Designing a minibinder against a Chryseobacterium RelE/ParE family toxin

The starting design is an 88-residue minibinder that rests its third and fourth helices against a type II toxin-antitoxin system RelE/ParE family toxin from Chryseobacterium.

Target: MQERQAVVISEDVLDYLAELSYVLFKNGYFDYFENALNYVDDIYNDIFRYIYIAKRIKVHAKHRDFGDFYFVIKTNRRTAWHIYFIEKDKIYYITKILNNHLETARFLNM

Starting design: MSKKSIPGLSEESEEEIKKKLEEIKNSKLSKEEKDKLIEEIAEILKKENLPIGFANLYLHVLAVNSGKFSGEEIFYIIQYGYEKLKEQ

The two are predicted to dock like this:
Amino acid sequence: MQERQAVVISEDVLDYLAELSYVLFKNGYFDYFENALNYVDDIYNDIFRYIYIAKRIKVHAKHRDFGDFYFVIKTNRRTAWHIYFIEKDKIYYITKILNNHLETARFLNM
Amino acid sequence: MSKKSIPGLSEESEEEIKKKLEEIKNSKLSKEEKDKLIEEIAEILKKENLPIGFANLYLHVLAVNSGKFSGEEIFYIIQYGYEKLKEQ
Repeated sequence: MQERQAVVISEDVLDYLAELSYVLFKNGYFDYFENALNYVDDIYNDIFRYIYIAKRIKVHAKHRDFGDFYFVIKTNRRTAWHIYFIEKDKIYYITKILNNHLETARFLNM
Repeated sequence: MSKKSIPGLSEESEEEIKKKLEEIKNSKLSKEEKDKLIEEIAEILKKENLPIGFANLYLHVLAVNSGKFSGEEIFYIIQYGYEKLKEQ
């Protein structure tokens, strides 16, 4: 059995997550900012929890600029986050994050 | 007012954390010395009243943005930092 590989989140994904709670609250997805903070807190923690155990899915050829694989974090019945990653030099790099609605993923990258 | 009502990392705390990350980066510290600096960073972050993972997210941002740590070093910093943040 082994030592867990290091996980590093790309600057773009980190910046997105750091602002996501504000964007979700400002756009009315949560009534209280604390709930938006907890929502993003859960996503961040779950990236480190699930990358070792979740089913990895090969990224479609059309979208290989997102990463080599992804896994899914479901935050409720209707919302799932796709966490894209690559493995390089025995490190997992989280390269992109999108949800199944794409609206929240676009707020910071435009 | 709207930006001020959303909690974030204070400028003072950010600068203090950056200085401690520079100490880790620029010296050949023992594991114990590195661990102590990370513990001090966690104590600074606890003052911000953020959810633990969100505080660790800010540490992750600062470690990556320093541009000087390997991925293994970043991972160690955020993992040990998380453990210390949980000790409240």

Binder helix 3 lies along the target's helices, with Phe54, Leu57 and His60 facing a largely hydrophobic surface. Helix 4 covers the target's Ala6 to Val8 and Phe48. All structures and binding outcomes here are computed, not measured. Each round makes swaps in the parent sequence, meaning the best design so far, and is compared with it.

Round 1. I6V/P7G/N65D changes two loop residues with no steady target contact, plus helix 3's Asn65, which grazes target Glu11. The predicted effect on affinity is detrimental. Val6 packs against target Tyr22 and Phe33, but Asp65 puts a negative charge near Glu11. That repulsion, or a loop loosened by glycine, may outweigh the new packing.

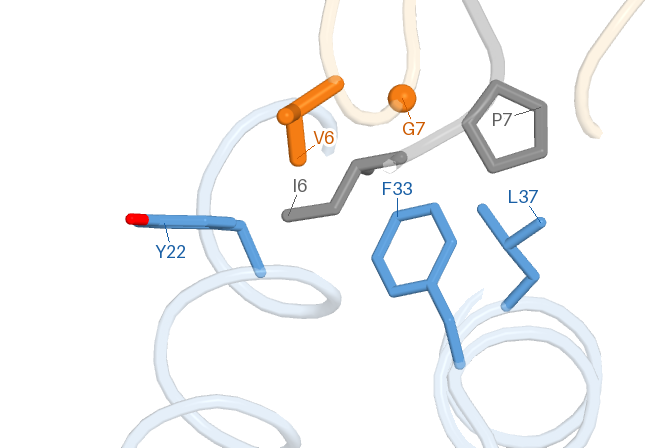
I6V/P7G near target Tyr22, Phe33 and Leu37, with old side chains gray, new ones orange and target residues blue. Throughout, dashed lines are the polar contacts of just the one model drawn; the text goes by what most predictions agree on, which may be fewer bonds.

Round 2. N56D charges a helix 3 residue that just brushes target Tyr44. For this variant, predicted affinity holds steady. Asp56 forms a salt bridge with target Arg4 and packs on Tyr44, while binder Phe75 loses target Val7 and Phe48. Gains and losses seem to cancel, and the parent stays.

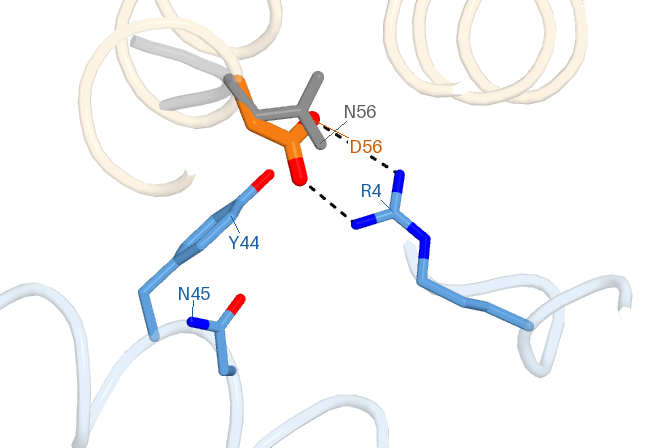
N56D with target Arg4, Tyr44 and Asn45.

Round 3. I52P alters the start of helix 3, where isoleucine makes only glancing contact with target Asp41. Following this swap, the target is predicted to be bound far better, and the variant becomes the parent sequence. Pro52 is just as peripheral. Proline suits a helix's first turn, so it may steady the backbone with which binder Gly53 and Phe54 hydrogen-bond to Asp41.

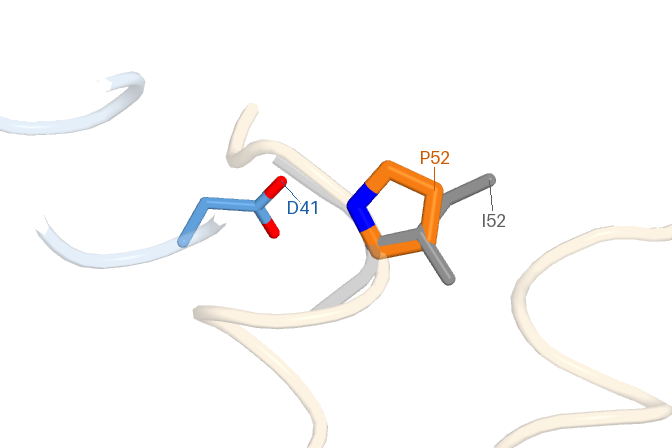
I52P beside target Asp41.

Round 4. N56V replaces an asparagine that now packs on and hydrogen-bonds to target Tyr44. The expected effect on affinity is detrimental. Val56 keeps the packing without the bond, and binder His60 loses some contacts. Since aspartate was tolerated earlier, this site probably prefers a small polar side chain to a branched, greasy one.

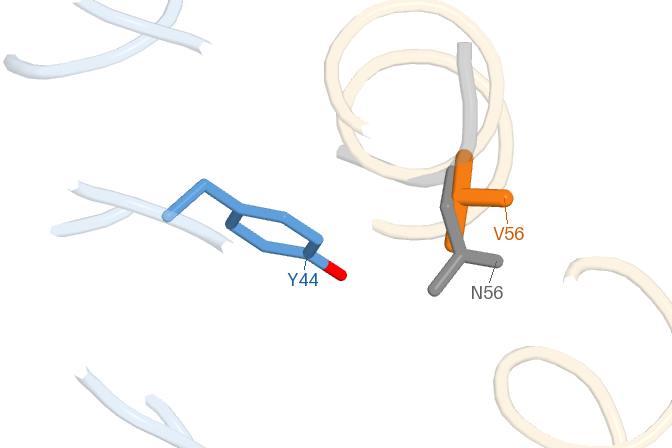
N56V against target Tyr44.

Round 5. P52H/L57M/H60L changes the new proline, Leu57, which packs on target Leu17 and Tyr44, and His60, which hydrogen-bonds to target Tyr44 and the Ile9 backbone. For this variant, computed affinity declines sharply, and no reliable pose emerges. Leucine cannot make the histidine's bonds, though any of the swaps could be responsible.

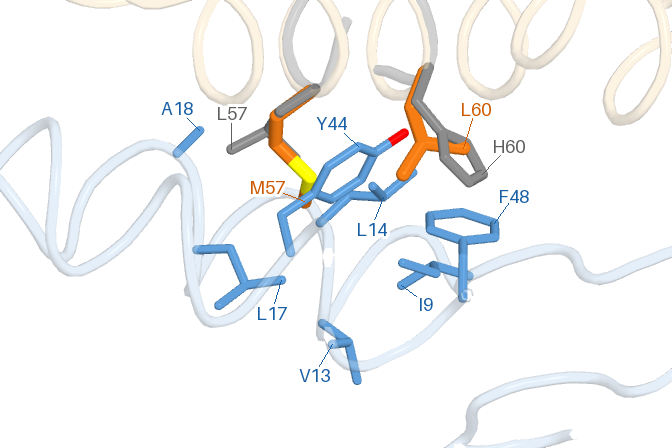
H60L and L57M overlaid on the parent's pose, near target Ile9, Leu14, Leu17, Tyr44 and Phe48.

Round 6. E14Q neutralizes a helix 1 residue with no stable target contact. The target should be bound about as well as before, by prediction, so the parent stays. Gln14 also makes no steady contact. Binder His60 again loses target Val8 and the Ile9 bond, so those losses alone probably do not explain round 4.

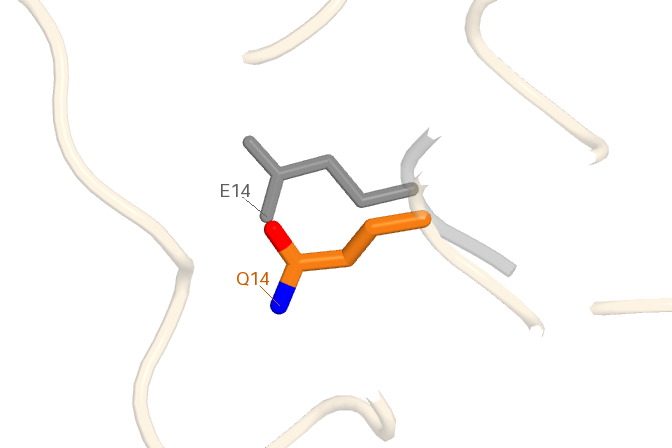
E14Q, with no target residue close enough to draw.

Round 7. F54W enlarges the helix 3 ring that sits against target Ser21, Leu37 and Val40. The predicted effect on affinity is strongly detrimental, with no dependable placement of the binder. The indole is probably too large for a site that fits phenylalanine.

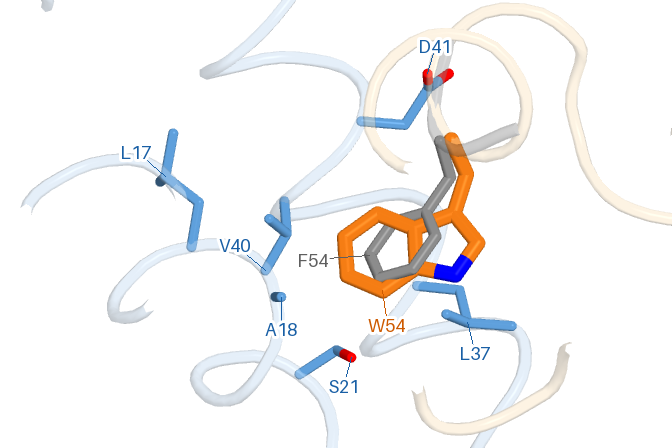
F54W among target Leu17, Ala18, Ser21, Leu37, Val40 and Asp41.

Round 8. P52M/F54Y/L57N replaces the helix-starting proline, that same ring and the leucine on target Leu17 and Tyr44. For this variant, modelled affinity drops steeply, and the pose is uncertain. Burying a hydroxyl and an amide on a hydrophobic surface may be costly, as may losing the proline.

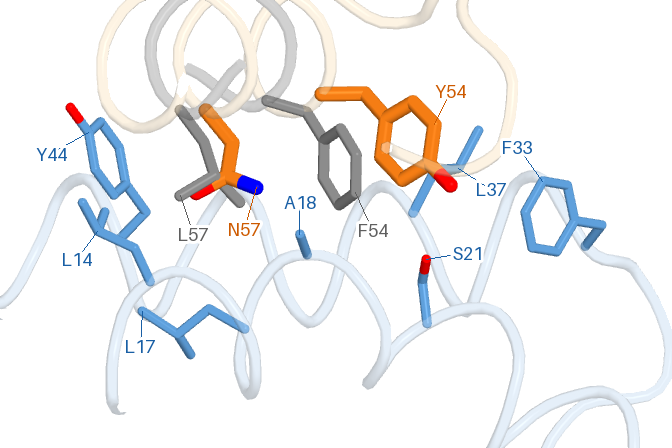
F54Y and L57N overlaid on the parent's pose, near target Leu17, Ser21, Leu37 and Tyr44.

Round 9. I74K puts lysine where helix 4 packs against target Val8. Following it, the target is predicted to be bound far worse, with no convincing complex. A charged group is presumably a poor cover for this hydrophobic patch of strand.

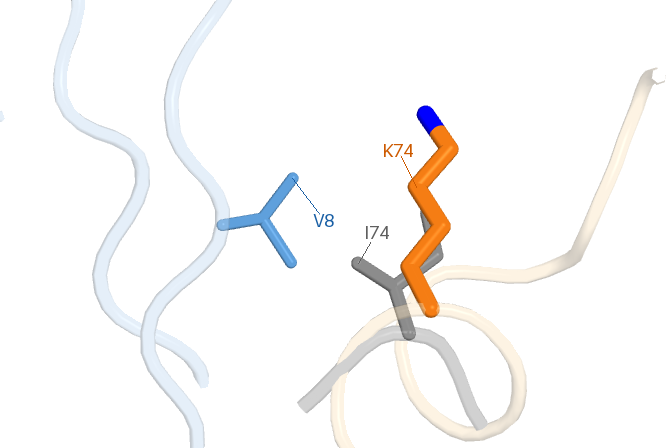
I74K beside target Val8.

Round 10. F54W/N56A/V61G changes helix 3 residues that touch target Leu37, Tyr44 and Leu14, respectively. The computed effect on affinity is severely detrimental, and the binding mode is unresolved. F54W was enough for this on its own, so we learn little about the smaller replacements.

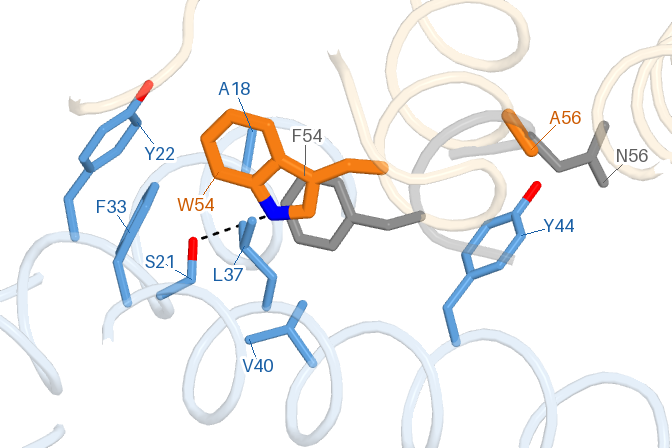
F54W and N56A near target Ser21, Leu37, Val40 and Tyr44.

Round 11. P51H/L57W/F75M alters the loop proline on target Leu37, Asn38 and Asp41, the leucine on Leu17 and Tyr44, and the helix 4 ring on Ala6, Val7 and Phe48. For this variant, predicted affinity falls a long way, without a trustworthy pose. Crowding by Trp57 is one plausible cause.

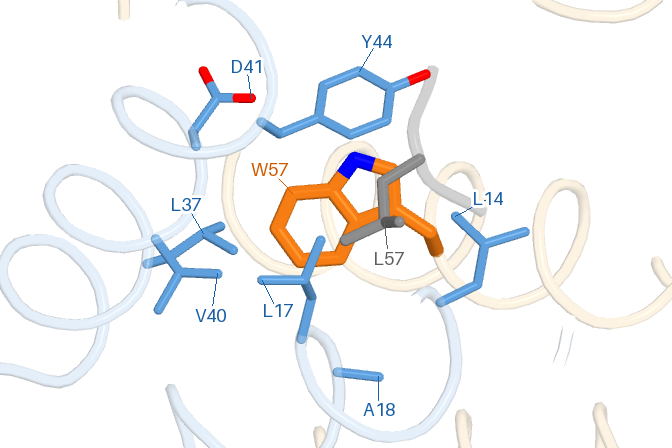
L57W among target Leu14, Leu17, Val40 and Tyr44.

Round 12. P7I/L50I/F75L changes loop residues that graze target Ala18 and pack on Leu37, along with the ring against target Phe48. The target is expected to be bound much worse, and the binder finds no clear position. The swaps all stay hydrophobic, which suggests that shape matters too.

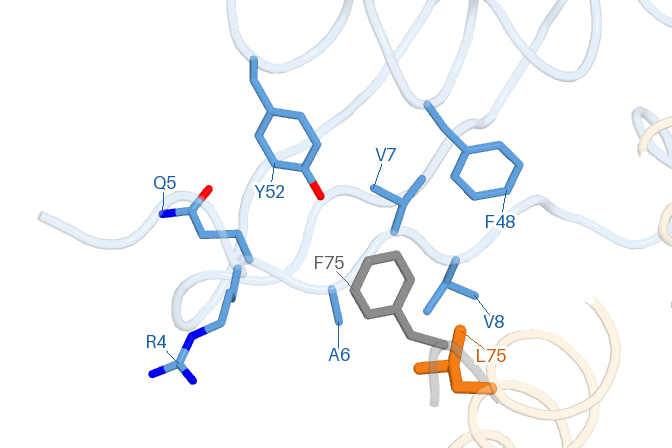
F75L near target Ala6, Val7, Val8 and Phe48.

Round 13. N56G/L57R/G71P replaces both the asparagine and the leucine on target Tyr44, plus a helix 4 glycine skimming target Ala6, Val8 and Ile91. The predicted effect on affinity is heavily detrimental, with no credible pose. Arginine would bring charge into hydrophobic packing, and the other swaps could disturb the helices.

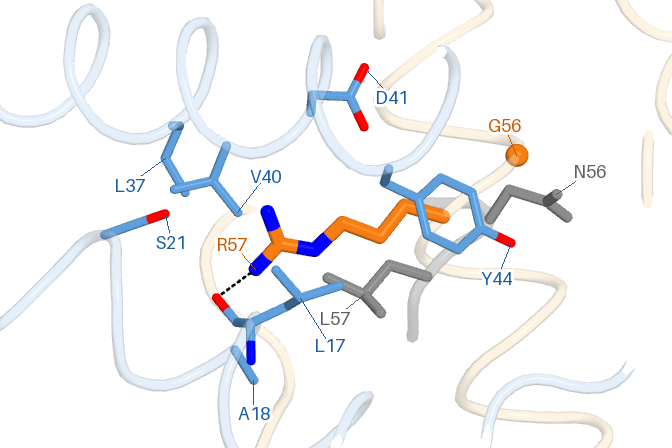
L57R and N56G near target Leu17, Val40, Asp41 and Tyr44.

Round 14. P51F/G53L/H60M enlarges two residues lying against target Asp41 and replaces the histidine bonded to target Ile9 and Tyr44. For this variant, computed affinity declines greatly, leaving the pose in doubt. Added bulk might push the helix off Asp41, and methionine cannot reproduce the histidine's bonds.

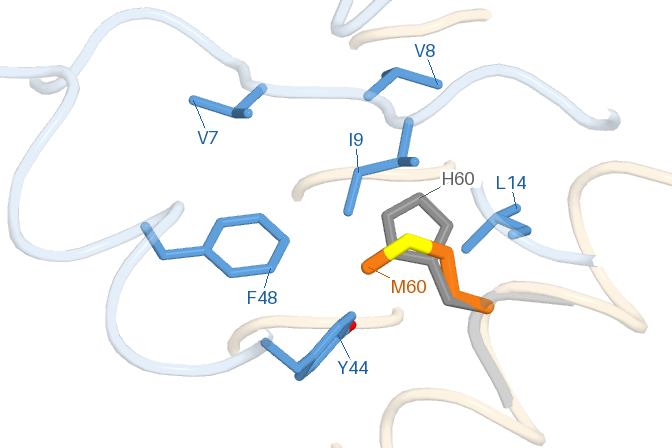
H60M overlaid on the parent's pose, near target Val8, Ile9, Leu14, Tyr44 and Phe48.

Round 15. F54L/L57D/I78V changes residues packed on target Leu37, Leu17 and Phe48, respectively. Following these swaps, the target is predicted to be bound far more weakly, in no well-defined orientation. A buried carboxylate at binder position 57 is my main suspect, though it is not tested alone.

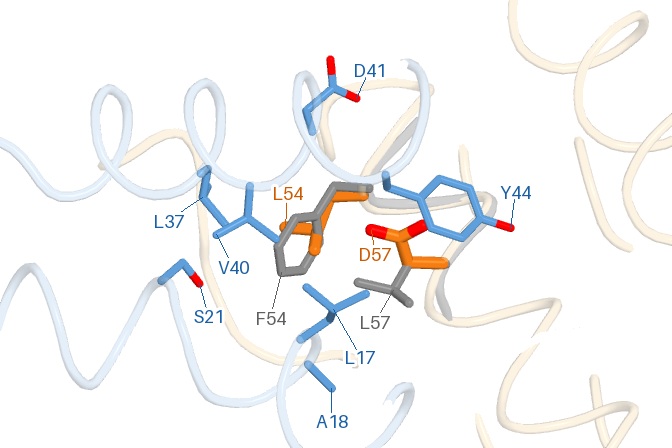
L57D and F54L overlaid on the parent's pose, near target Leu17, Leu37, Val40 and Tyr44.

Round 16. V64R/I74E/Q79D puts charges in place of a valine on target Glu11 and Leu14, the isoleucine on Val8, and a glutamine brushing Phe48. The modelled effect on affinity is detrimental. Arg64 hydrogen-bonds to the target's Ile9 backbone and Asp79 pairs with target Arg4, but Glu74 leaves Val8. As with I74K, losing that hydrophobic contact may be the cost.

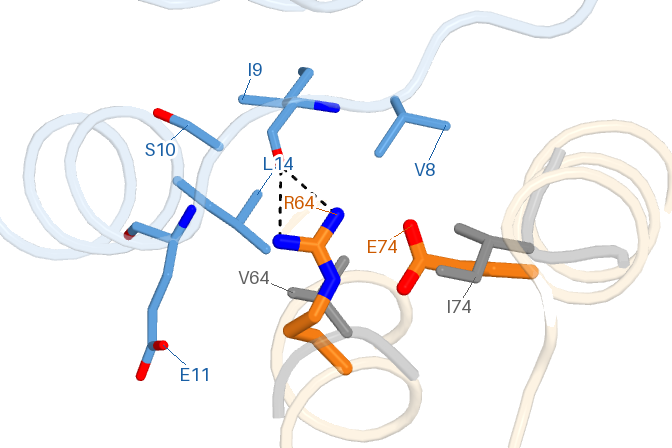
V64R and I74E near target Val8, Ile9, Glu11 and Leu14.

Round 17. I78W enlarges the helix 4 residue resting on target Phe48. For this variant, predicted affinity plunges, and no pose is reliable. There is probably too little room for an indole.

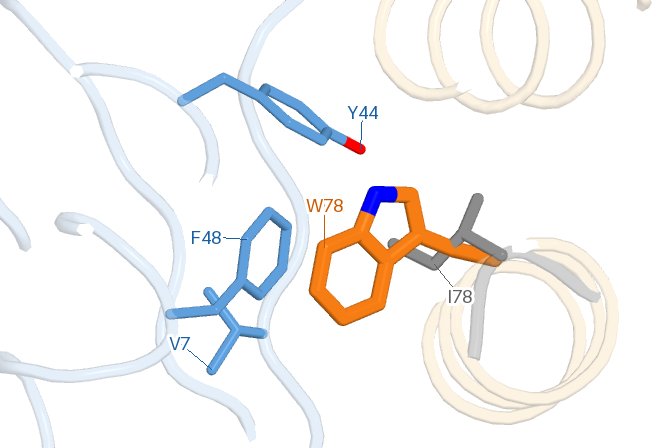
I78W overlaid on the parent's pose, near target Val7, Tyr44 and Phe48.

Round 18. S5K/Y58L/I78V changes a loop serine and a helix 3 tyrosine, neither in steady target contact, and trims the isoleucine on target Phe48. The target is predicted to be bound better, and all three swaps are kept. Lys5 makes no steady contact, Leu58 grazes target Ala18, and Val78 brushes Tyr44 and Phe48. Binder Tyr82 gains a hydrogen bond to target Asn45, but it did so in round 16 too. The contacts do not clearly explain the gain, and no single swap can be credited.

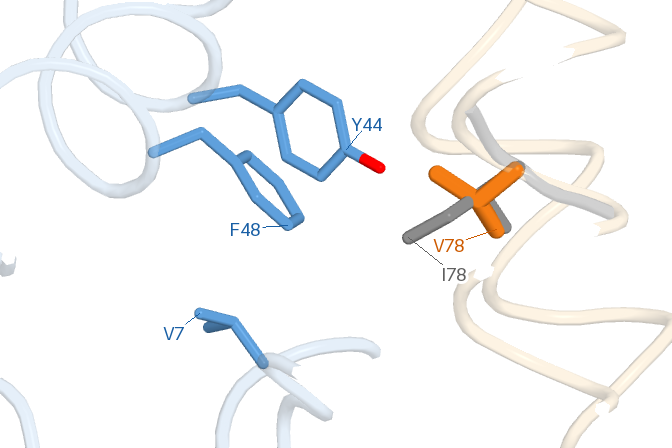
I78V near target Val7, Tyr44 and Phe48.

The best design overall carries S5K/I52P/Y58L/I78V. It has a confidently modelled interface and is predicted to bind far better than the start.

Final design: MSKKKIPGLSEESEEEIKKKLEEIKNSKLSKEEKDKLIEEIAEILKKENLPPGFANLLLHVLAVNSGKFSGEEIFYIVQYGYEKLKEQ

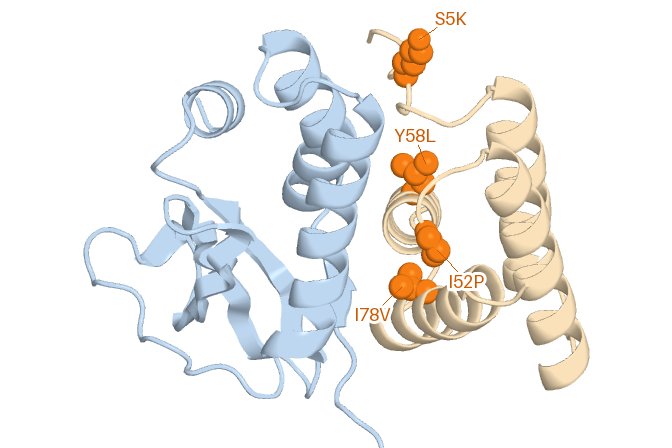
The final complex, with the target pale blue, the binder pale orange and the side chains changed from the start as orange spheres.

The predictions favor a binder that covers this target's hydrophobic surface with closely fitting side chains. On helix 3, that means Phe54 against target Leu37 and Val40, Leu57 against Leu17 and Tyr44, and Val61 and Val64 against Leu14. On helix 4, it means Ile74 on target Val8, Phe75 on Ala6, Val7 and Phe48, and a modest aliphatic residue at 78. The single swaps speak most directly to positions 54, 74 and 78; the other packing preferences rest on contacts and combined swaps.

The favored designs also start helix 3 with Pro52, present the Gly53 and Phe54 backbone to target Asp41, keep a small polar residue at 56, and retain His60 beside target Ile9 and Tyr44. The predictions argue against tryptophan at binder position 54 or 78, charge at 74 and probably at 57, and trading hydrophobic packing for salt bridges to target Arg4.